Nanobody mutations at a thioredoxin surface

The nanobody covers a patch of gammaproteobacterial thioredoxin made mostly of loops, including the one bearing the active-site tryptophan and cysteine. All structures and changes in binding here come from computation, not experiment.

Target: MSVKSVTKENFKSIVSEPGVKLIRFWASWCAPCMMMAPIYKNAANKLSDKALLGEVDVIAQPDLANLHRIRSIPTTVLYKDGKHMGQFSGVLNESELLSIVNQALN

Starting nanobody: QVQLQESGGGLVQAGGSLRLSCAASGNTSSISISGWYRQAPGKERELVAGITSGGSTKYADSVKGRFTISRDNAKNTVYLQMNSLKPEDTAVYYCAVYDFRGGRVAYYDLYWGQGTQVTVSS

Backbone model:
Amino acid sequence: MSVKSVTKENFKSIVSEPGVKLIRFWASWCAPCMMMAPIYKNAANKLSDKALLGEVDVIAQPDLANLHRIRSIPTTVLYKDGKHMGQFSGVLNESELLSIVNQALN
Amino acid sequence: QVQLQESGGGLVQAGGSLRLSCAASGNTSSISISGWYRQAPGKERELVAGITSGGSTKYADSVKGRFTISRDNAKNTVYLQMNSLKPEDTAVYYCAVYDFRGGRVAYYDLYWGQGTQVTVSS
Repeated sequence: MSVKSVTKENFKSIVSEPGVKLIRFWASWCAPCMMMAPIYKNAANKLSDKALLGEVDVIAQPDLANLHRIRSIPTTVLYKDGKHMGQFSGVLNESELLSIVNQALN
Repeated sequence: QVQLQESGGGLVQAGGSLRLSCAASGNTSSISISGWYRQAPGKERELVAGITSGGSTKYADSVKGRFTISRDNAKNTVYLQMNSLKPEDTAVYYCAVYDFRGGRVAYYDLYWGQGTQVTVSS
């Protein structure tokens, strides 16, 4: 699978590596999160050589969600070269995900 | 606002059982997920079990088959039945509830109890 499961154990190593990272905060009982899931997976496949696309289950990882001040889901967080670059609330479509990554690469 | 009162912790020998309770009060009508988390000394807090208002459950692999989460909607109380306890289950157990709201996005608030100690001796 191209979508990386992010937990408190691997979070720092993932975001600290060079490059562009997207991290989607979600829960399985969240209907808009589940609608976004196949879109995010498709984007991860298309972006596999350009960015790491990960996800955090907020029920399993409440402390990671709190660290990012997550108050709504789905929320997608952008990291570049270890630096928090922004957060995007709500469902993102594939073209929006591709655009965010492509802009961060420039 | 939601207040949580945990009870049922204590000292038990390995192989024994405990039942934890988490009573919710306040504005409880919108609670959608309740869960039990635990934190052992020197370790990060981890999910043990979760339950939705519709009754769907999820368990950590380490407790599957030994622990059962359940709820009593009339009492606004969530239970964790812990059987076949092991010394590695020793931890402070926290109740938490999620109040999910909204349509196109799910907004939520997370409320925590104060924790109850479970100690399993060998």

Numbering is sequential along each chain, not by an antibody scheme. At the start, binder I33 and T52 rest on target W29, while binder Y98 and F100 meet target I59. CDR3 runs along target I70 to I73, and the framework reaches target K8, P62 and D63. Mutations are always in the binder, and each round is compared with the best design so far.

Round 1. Q: What does T52R/Y108F do to the starting design? A: Predicted affinity is lower, so neither is kept. In CDR2, R52 lies against target W29 as threonine did. In CDR3, F108 keeps the backbone hydrogen bond to target R71 but trades contact with V58 for S72 and I73. Either the shifted ring or the new charge could be responsible.

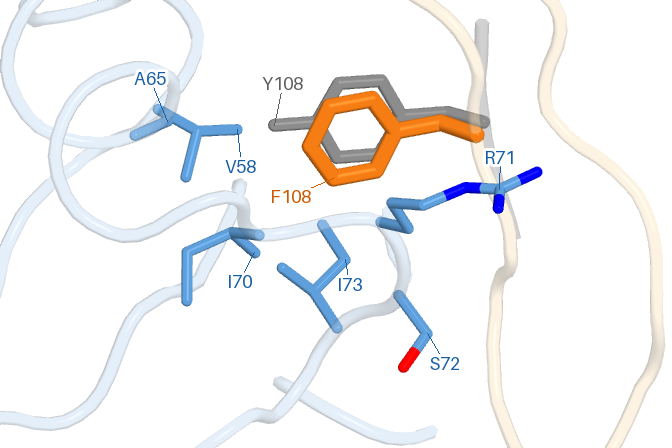
Y108F near target V58 and I70 to I73, with the old side chain gray, the new one orange and target residues blue. Throughout, dashed lines are the polar contacts of just the one model drawn; the discussion ignores those that don't recur across predictions.

Round 2. Q: How does G50K/A106V fare? A: Predicted binding is greatly improved, and both are carried forward. In CDR3, V106 retains alanine's backbone hydrogen bond to target I73 and adds packing against C30, P32 and I73, plausibly filling a nonpolar hollow. In CDR2, K50 grazes target S28 and I59, where glycine grazed W29. Binder S32 gains contact with target W29 and binder F100 with target A27, although binder K58 loses its salt bridge to target D57. Neither mutation can take sole credit.

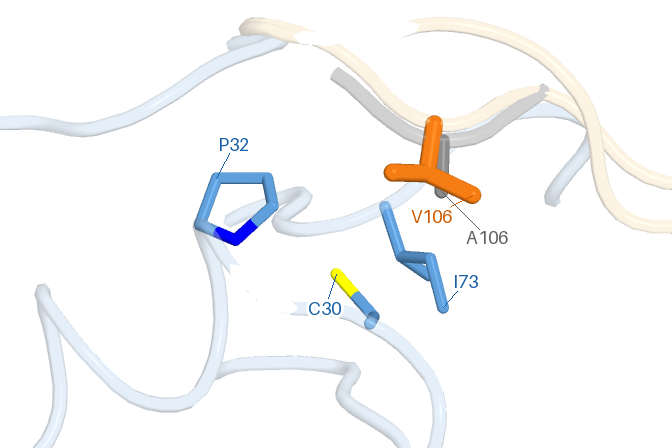
A106V with target C30, P32 and I73.

Round 3. Q: What follows from K50G/V106M? A: Predicted affinity decreases. M106 still reaches target C30 and P32 and keeps the backbone bond, but no longer packs against I73, perhaps fitting less snugly than branched valine. With glycine back at 50, binder S32, F100 and Y108 also lose contact with target W29, A27 and V58, respectively.

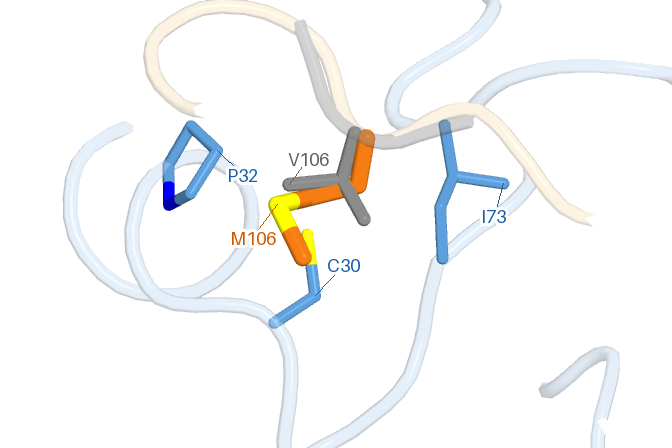
V106M with target C30, P32 and I73.

Round 4. Q: And Y107F/Y108D, in CDR3? A: The pair is predicted to be strongly deleterious, and the complex cannot be modelled reliably. Binder Y107 had rested on target S72, and Y108 on V58, I70 and R71. Replacing a ring with a carboxylate beside nonpolar residues seems likelier to hurt than removing a hydroxyl.

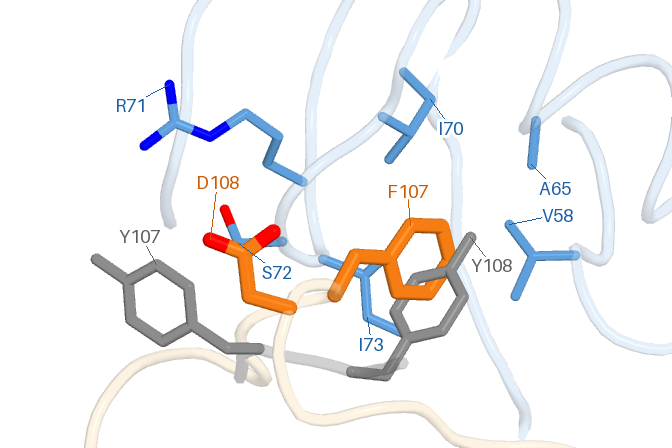
Y107F/Y108D near target V58 and I70 to I73.

Round 5. Q: What is the effect of R104G/V105M? A: Predicted binding is reduced. Binder position 104 only skims target P32 and V91, before and after. M105 settles against target S72, S89 and G90, which valine merely brushed. That closer contact does not explain the decline; glycine may loosen CDR3.

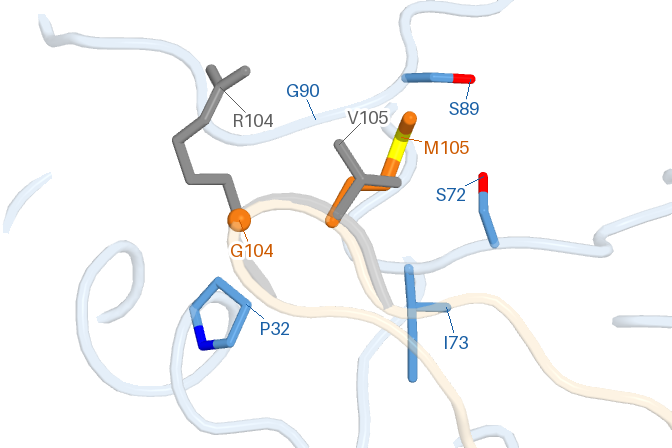
R104G/V105M near target P32, S72, S89 and G90.

Round 6. Q: Where does K50G/Y107E leave binding? A: Predicted affinity is lower. E107 only brushes target R71 and S72, losing tyrosine's packing, and G50 makes no lasting contact. Binder K58 regains its salt bridge to target D57, but binder S32 leaves target W29 and binder F100 leaves target I59. Both K50G variants lose that W29 contact, suggesting that lysine helps seat the binder.

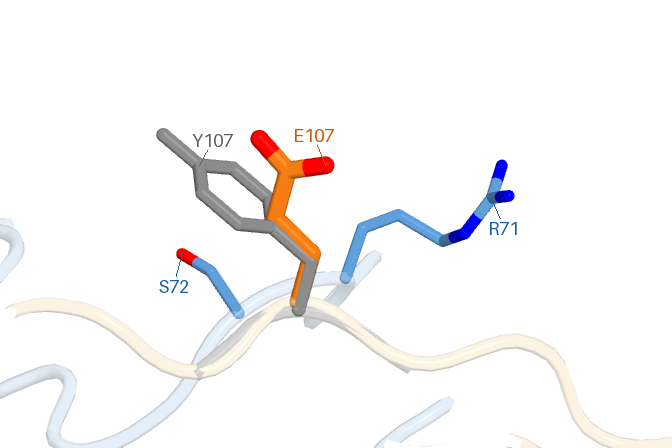
Y107E with target R71 and S72.

Round 7. Q: What about I33R/R104Y? A: Predicted affinity decreases sharply, with no dependable placement of the binder. In CDR1, I33 had sat against target W29 and I59, a greasy spot probably ill suited to a long, charged arginine. Binder R104 was peripheral, though its replacement may contribute.

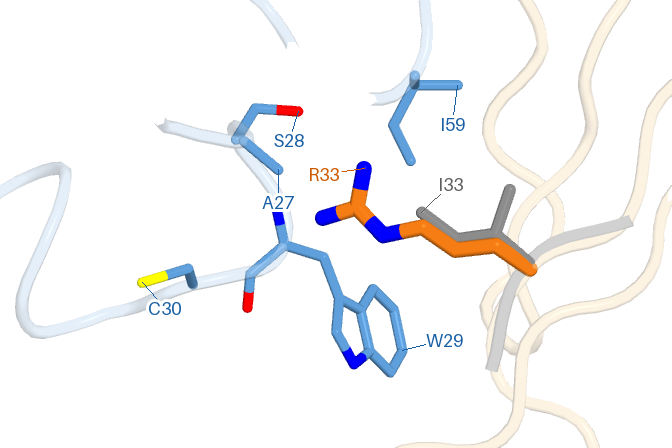
I33R overlaid on the earlier pose, near target W29 and I59.

Round 8. Q: How does S56N/Y98W compare? A: Predicted binding is essentially unchanged, and the pair is not kept. Binder position 56, in CDR2, stays clear of the target. In CDR3, W98 gives up tyrosine's hydrogen bond to the target V58 backbone but spreads across V58, I59 and P62. Broader packing may offset the lost bond.

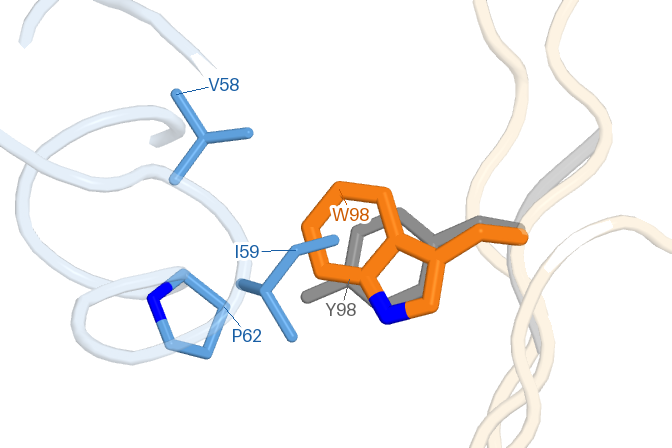
Y98W with target V58, I59 and P62.

Round 9. Q: What comes of V105L/Y107D? A: It is predicted to impair binding severely, leaving the geometry uncertain. Binder V105 had only lightly touched the target around S72 and G90. Aspartate removes the ring that lay on target S72, but glutamate there was less damaging in another pairing, so charge alone seems an incomplete explanation.

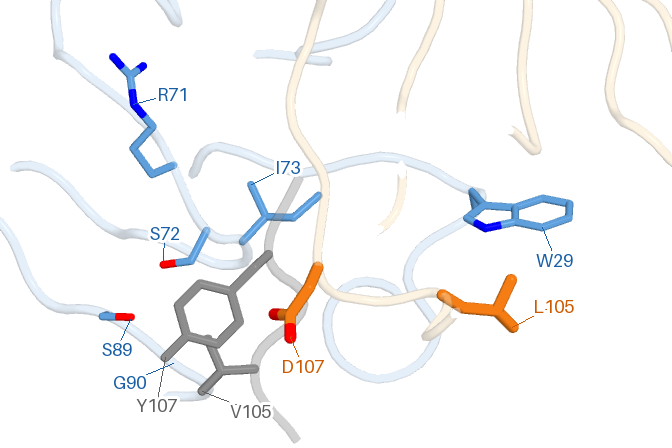
V105L/Y107D overlaid on the earlier pose, near target S72, I73, S89 and G90.

Round 10. Q: What does Y98L/R104M do? A: Predicted affinity is much lower, and no trustworthy structure emerges. Leucine cannot form the hydrogen bond from binder Y98 to target V58, and it lacks tryptophan's broad face to compensate. The loss of charge at binder position 104, near target P32, may also matter.

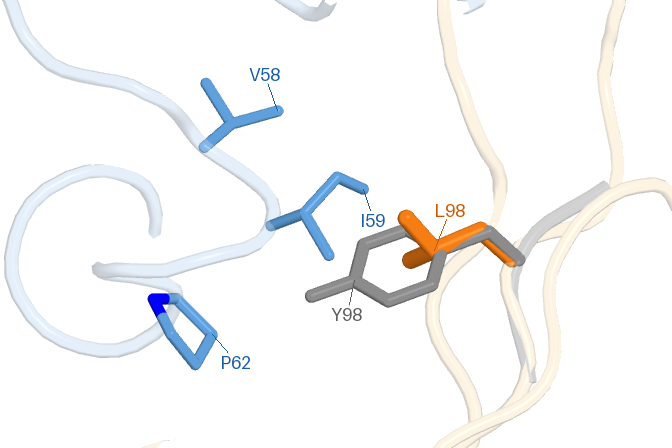
Y98L overlaid on the earlier pose, near target V58, I59 and P62.

Round 11. Q: How does Y98R/Y107H fare? A: Predicted binding is greatly reduced, and the binder's position is unresolved. R98 would bring charge beside nonpolar target V58 and I59, while H107 offers target S72 a smaller, more polar ring. Either could upset CDR3.

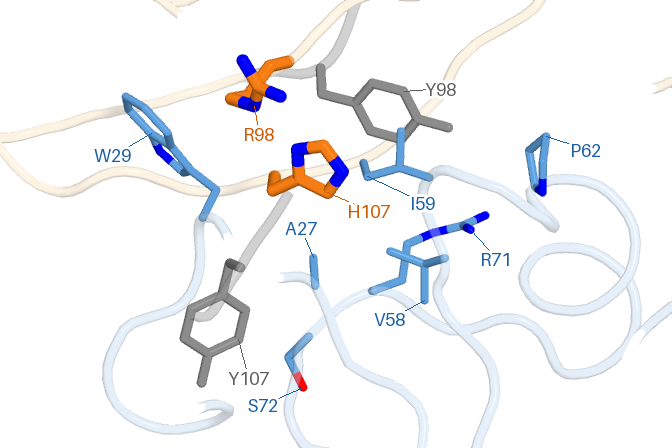
Y98R/Y107H overlaid on the earlier pose, near target V58, I59 and S72.

Round 12. Q: And I33V/V106F? A: Predicted affinity decreases steeply, without a credible model of the complex. V33 shortens the side chain facing target W29 and I59. F106 puts a bulky ring where valine fitted among target C30, P32 and I73, so crowding is a plausible cause.

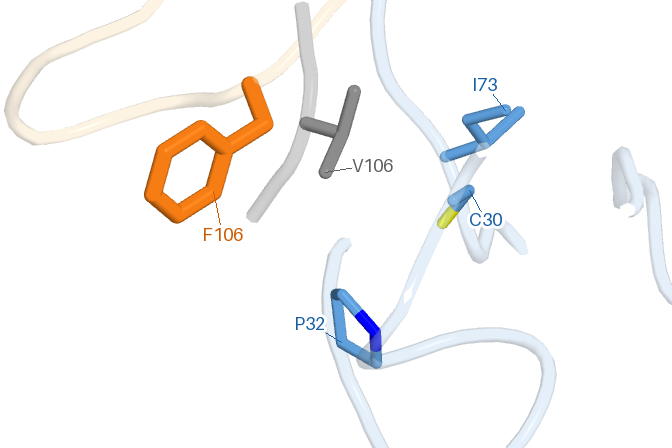
V106F overlaid on the earlier pose, near target C30, P32 and I73.

Round 13. Q: What follows from G103L/Y108E? A: These CDR3 mutations are predicted to be highly deleterious, and the binding mode is unclear. Leucine adds bulk where glycine skirted target P32 and may strain the loop. Glutamate removes the ring lying against target V58 and I70, echoing Y108D.

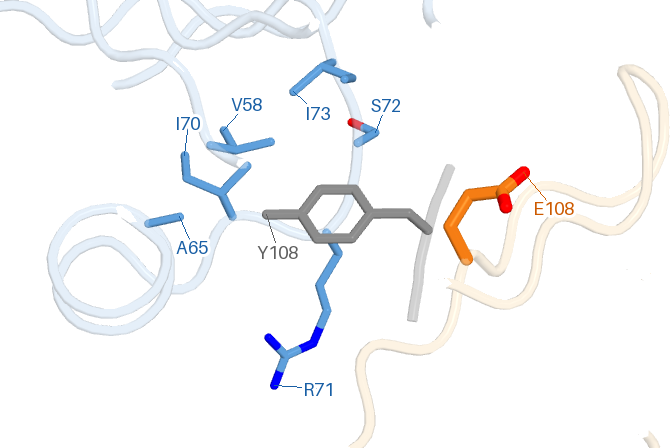
Y108E overlaid on the earlier pose, near target V58, I70 and R71.

Round 14. Q: What is the effect of S32T/S53A? A: The pair is predicted to be neutral and is not adopted. In CDR1, T32 leans on target W29 as serine did. In CDR2, A53 loses only a glancing contact with the same tryptophan, which apparently matters little.

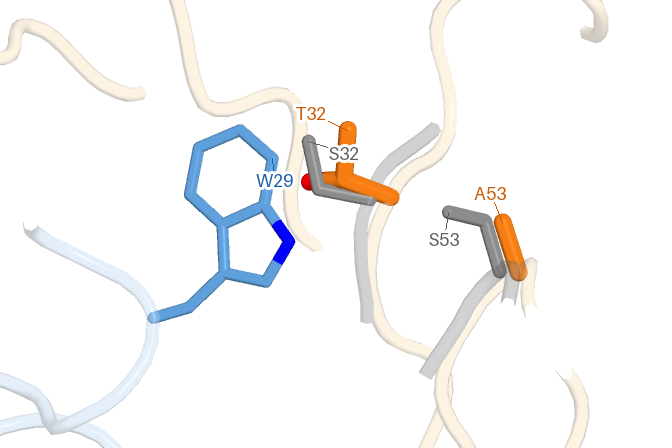
S32T/S53A with target W29.

Round 15. Q: Where does Y98G/Y107L leave binding? A: Predicted affinity is far lower, and the modelled arrangement is unreliable. Glycine removes both the hydrogen bond to target V58 and the packing on I59, probably leaving a gap. Leucine also replaces the flat ring against target S72.

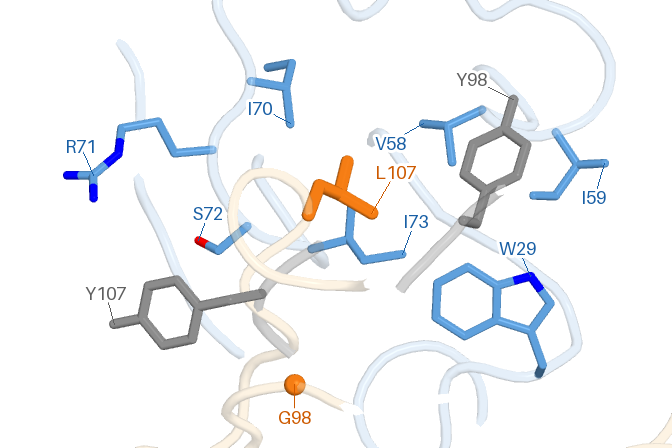
Y98G/Y107L near target V58, I59 and S72.

Round 16. Q: What about S32N/I33V, in CDR1? A: The pair is predicted to improve binding, and both join the best design so far. N32 stays against target W29, and V33 retains W29 and I59. Binder F100 now also reaches target V58, perhaps because the smaller valine lets neighbors settle. Credit cannot be divided, but valine's acceptance here points to V106F as the problem in round 12.

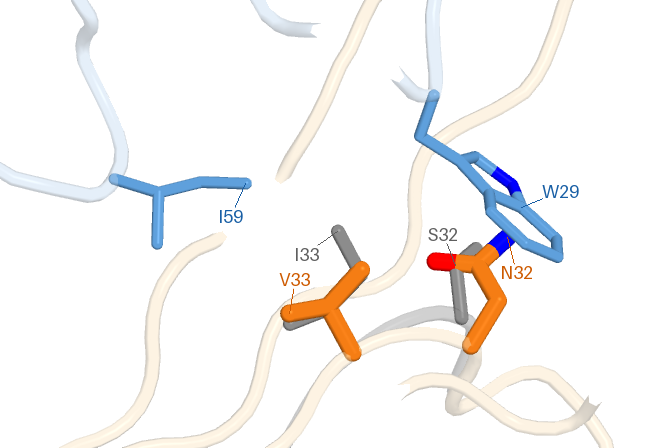
S32N/I33V with target W29 and I59.

Round 17. Q: How does Y107R/Y108E compare? A: Predicted binding is sharply reduced, with no convincing fit to the target. Charged side chains replace the rings that lay against target S72 and V58. R107 may also be repelled by nearby target R71, and acid at binder position 108 again accompanies a large loss.

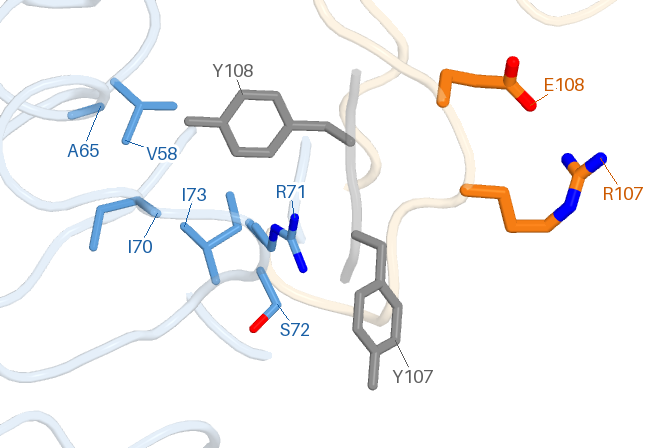
Y107R/Y108E overlaid on the earlier pose, near target V58, R71 and S72.

Round 18. Q: What does Y98R/Y107H do alongside N32 and V33? A: Predicted affinity is again much lower, and the structure remains in doubt. The altered CDR1 apparently cannot make up for replacing the tyrosines that meet target V58, I59 and S72.

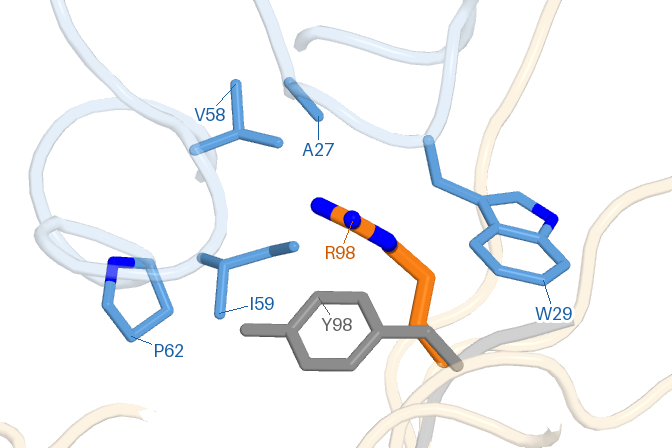
Y98R overlaid on the earlier pose, near target V58, I59 and P62.

Round 19. Q: What comes of F100V/V106A? A: It is predicted to impair binding heavily, and no reliable complex forms in the model. Binder F100 had spanned target A27, W29, V58, I59 and I73, a reach valine cannot match. Alanine likely surrenders the packing on target C30 and P32. Since the starting design could be modelled with A106, F100V is the stronger suspect.

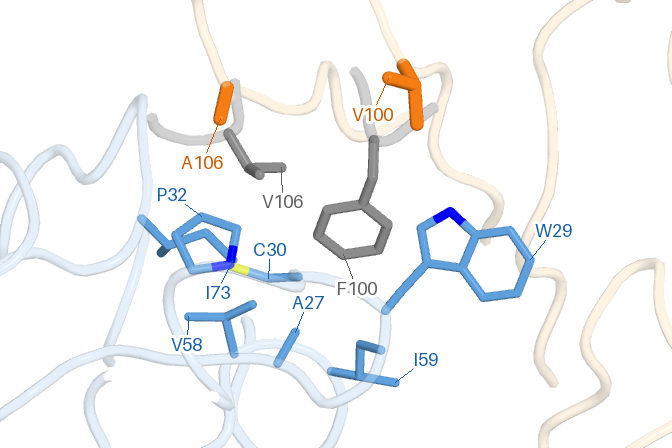
F100V/V106A overlaid on the earlier pose, near target W29, C30, P32, I59 and I73.

The best design overall comes from round 16 and carries S32N/I33V/G50K/A106V. Its predicted affinity is far higher than at the start, and its interface is modelled with confidence.

Final nanobody: QVQLQESGGGLVQAGGSLRLSCAASGNTSSINVSGWYRQAPGKERELVAKITSGGSTKYADSVKGRFTISRDNAKNTVYLQMNSLKPEDTAVYYCAVYDFRGGRVVYYDLYWGQGTQVTVSS

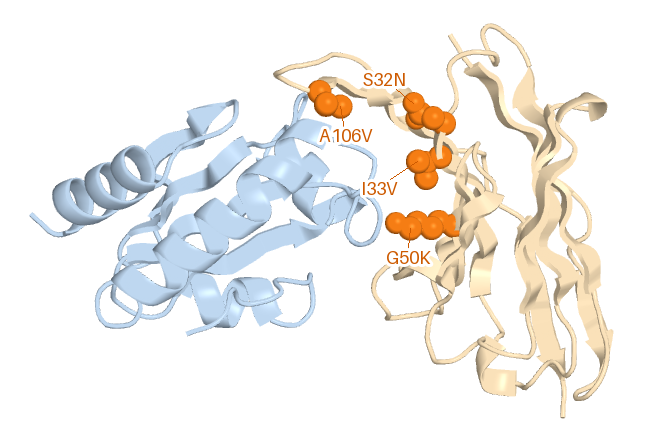
The final complex, with the target pale blue, the binder pale orange and side chains that differ from the start as orange spheres.

The predictions favor close nonpolar cover for target W29, V58, I59 and I73. On the binder, that means a compact hydrophobe at 33, phenylalanine at 100 and a large aromatic at 98, either tyrosine or tryptophan. Valine at 106 suits target C30, P32 and I73, together with lysine at binder position 50, which ends up against target I59. A small polar residue at binder position 32 suits target W29.

The best design also keeps tyrosines at 107 and 108, with backbone hydrogen bonds from binder 106 and 108 to target I73 and R71. Its framework contributes a hydrogen bond from Y37 to the target I59 backbone and a salt bridge from R45 to target D63.

Because every round pairs two mutations, the cautions are inferences. The predictions disfavor arginine at binder position 33, nonaromatic residues at 98, shrinking 100, enlarging 106, replacing Y107 and placing acids at 108.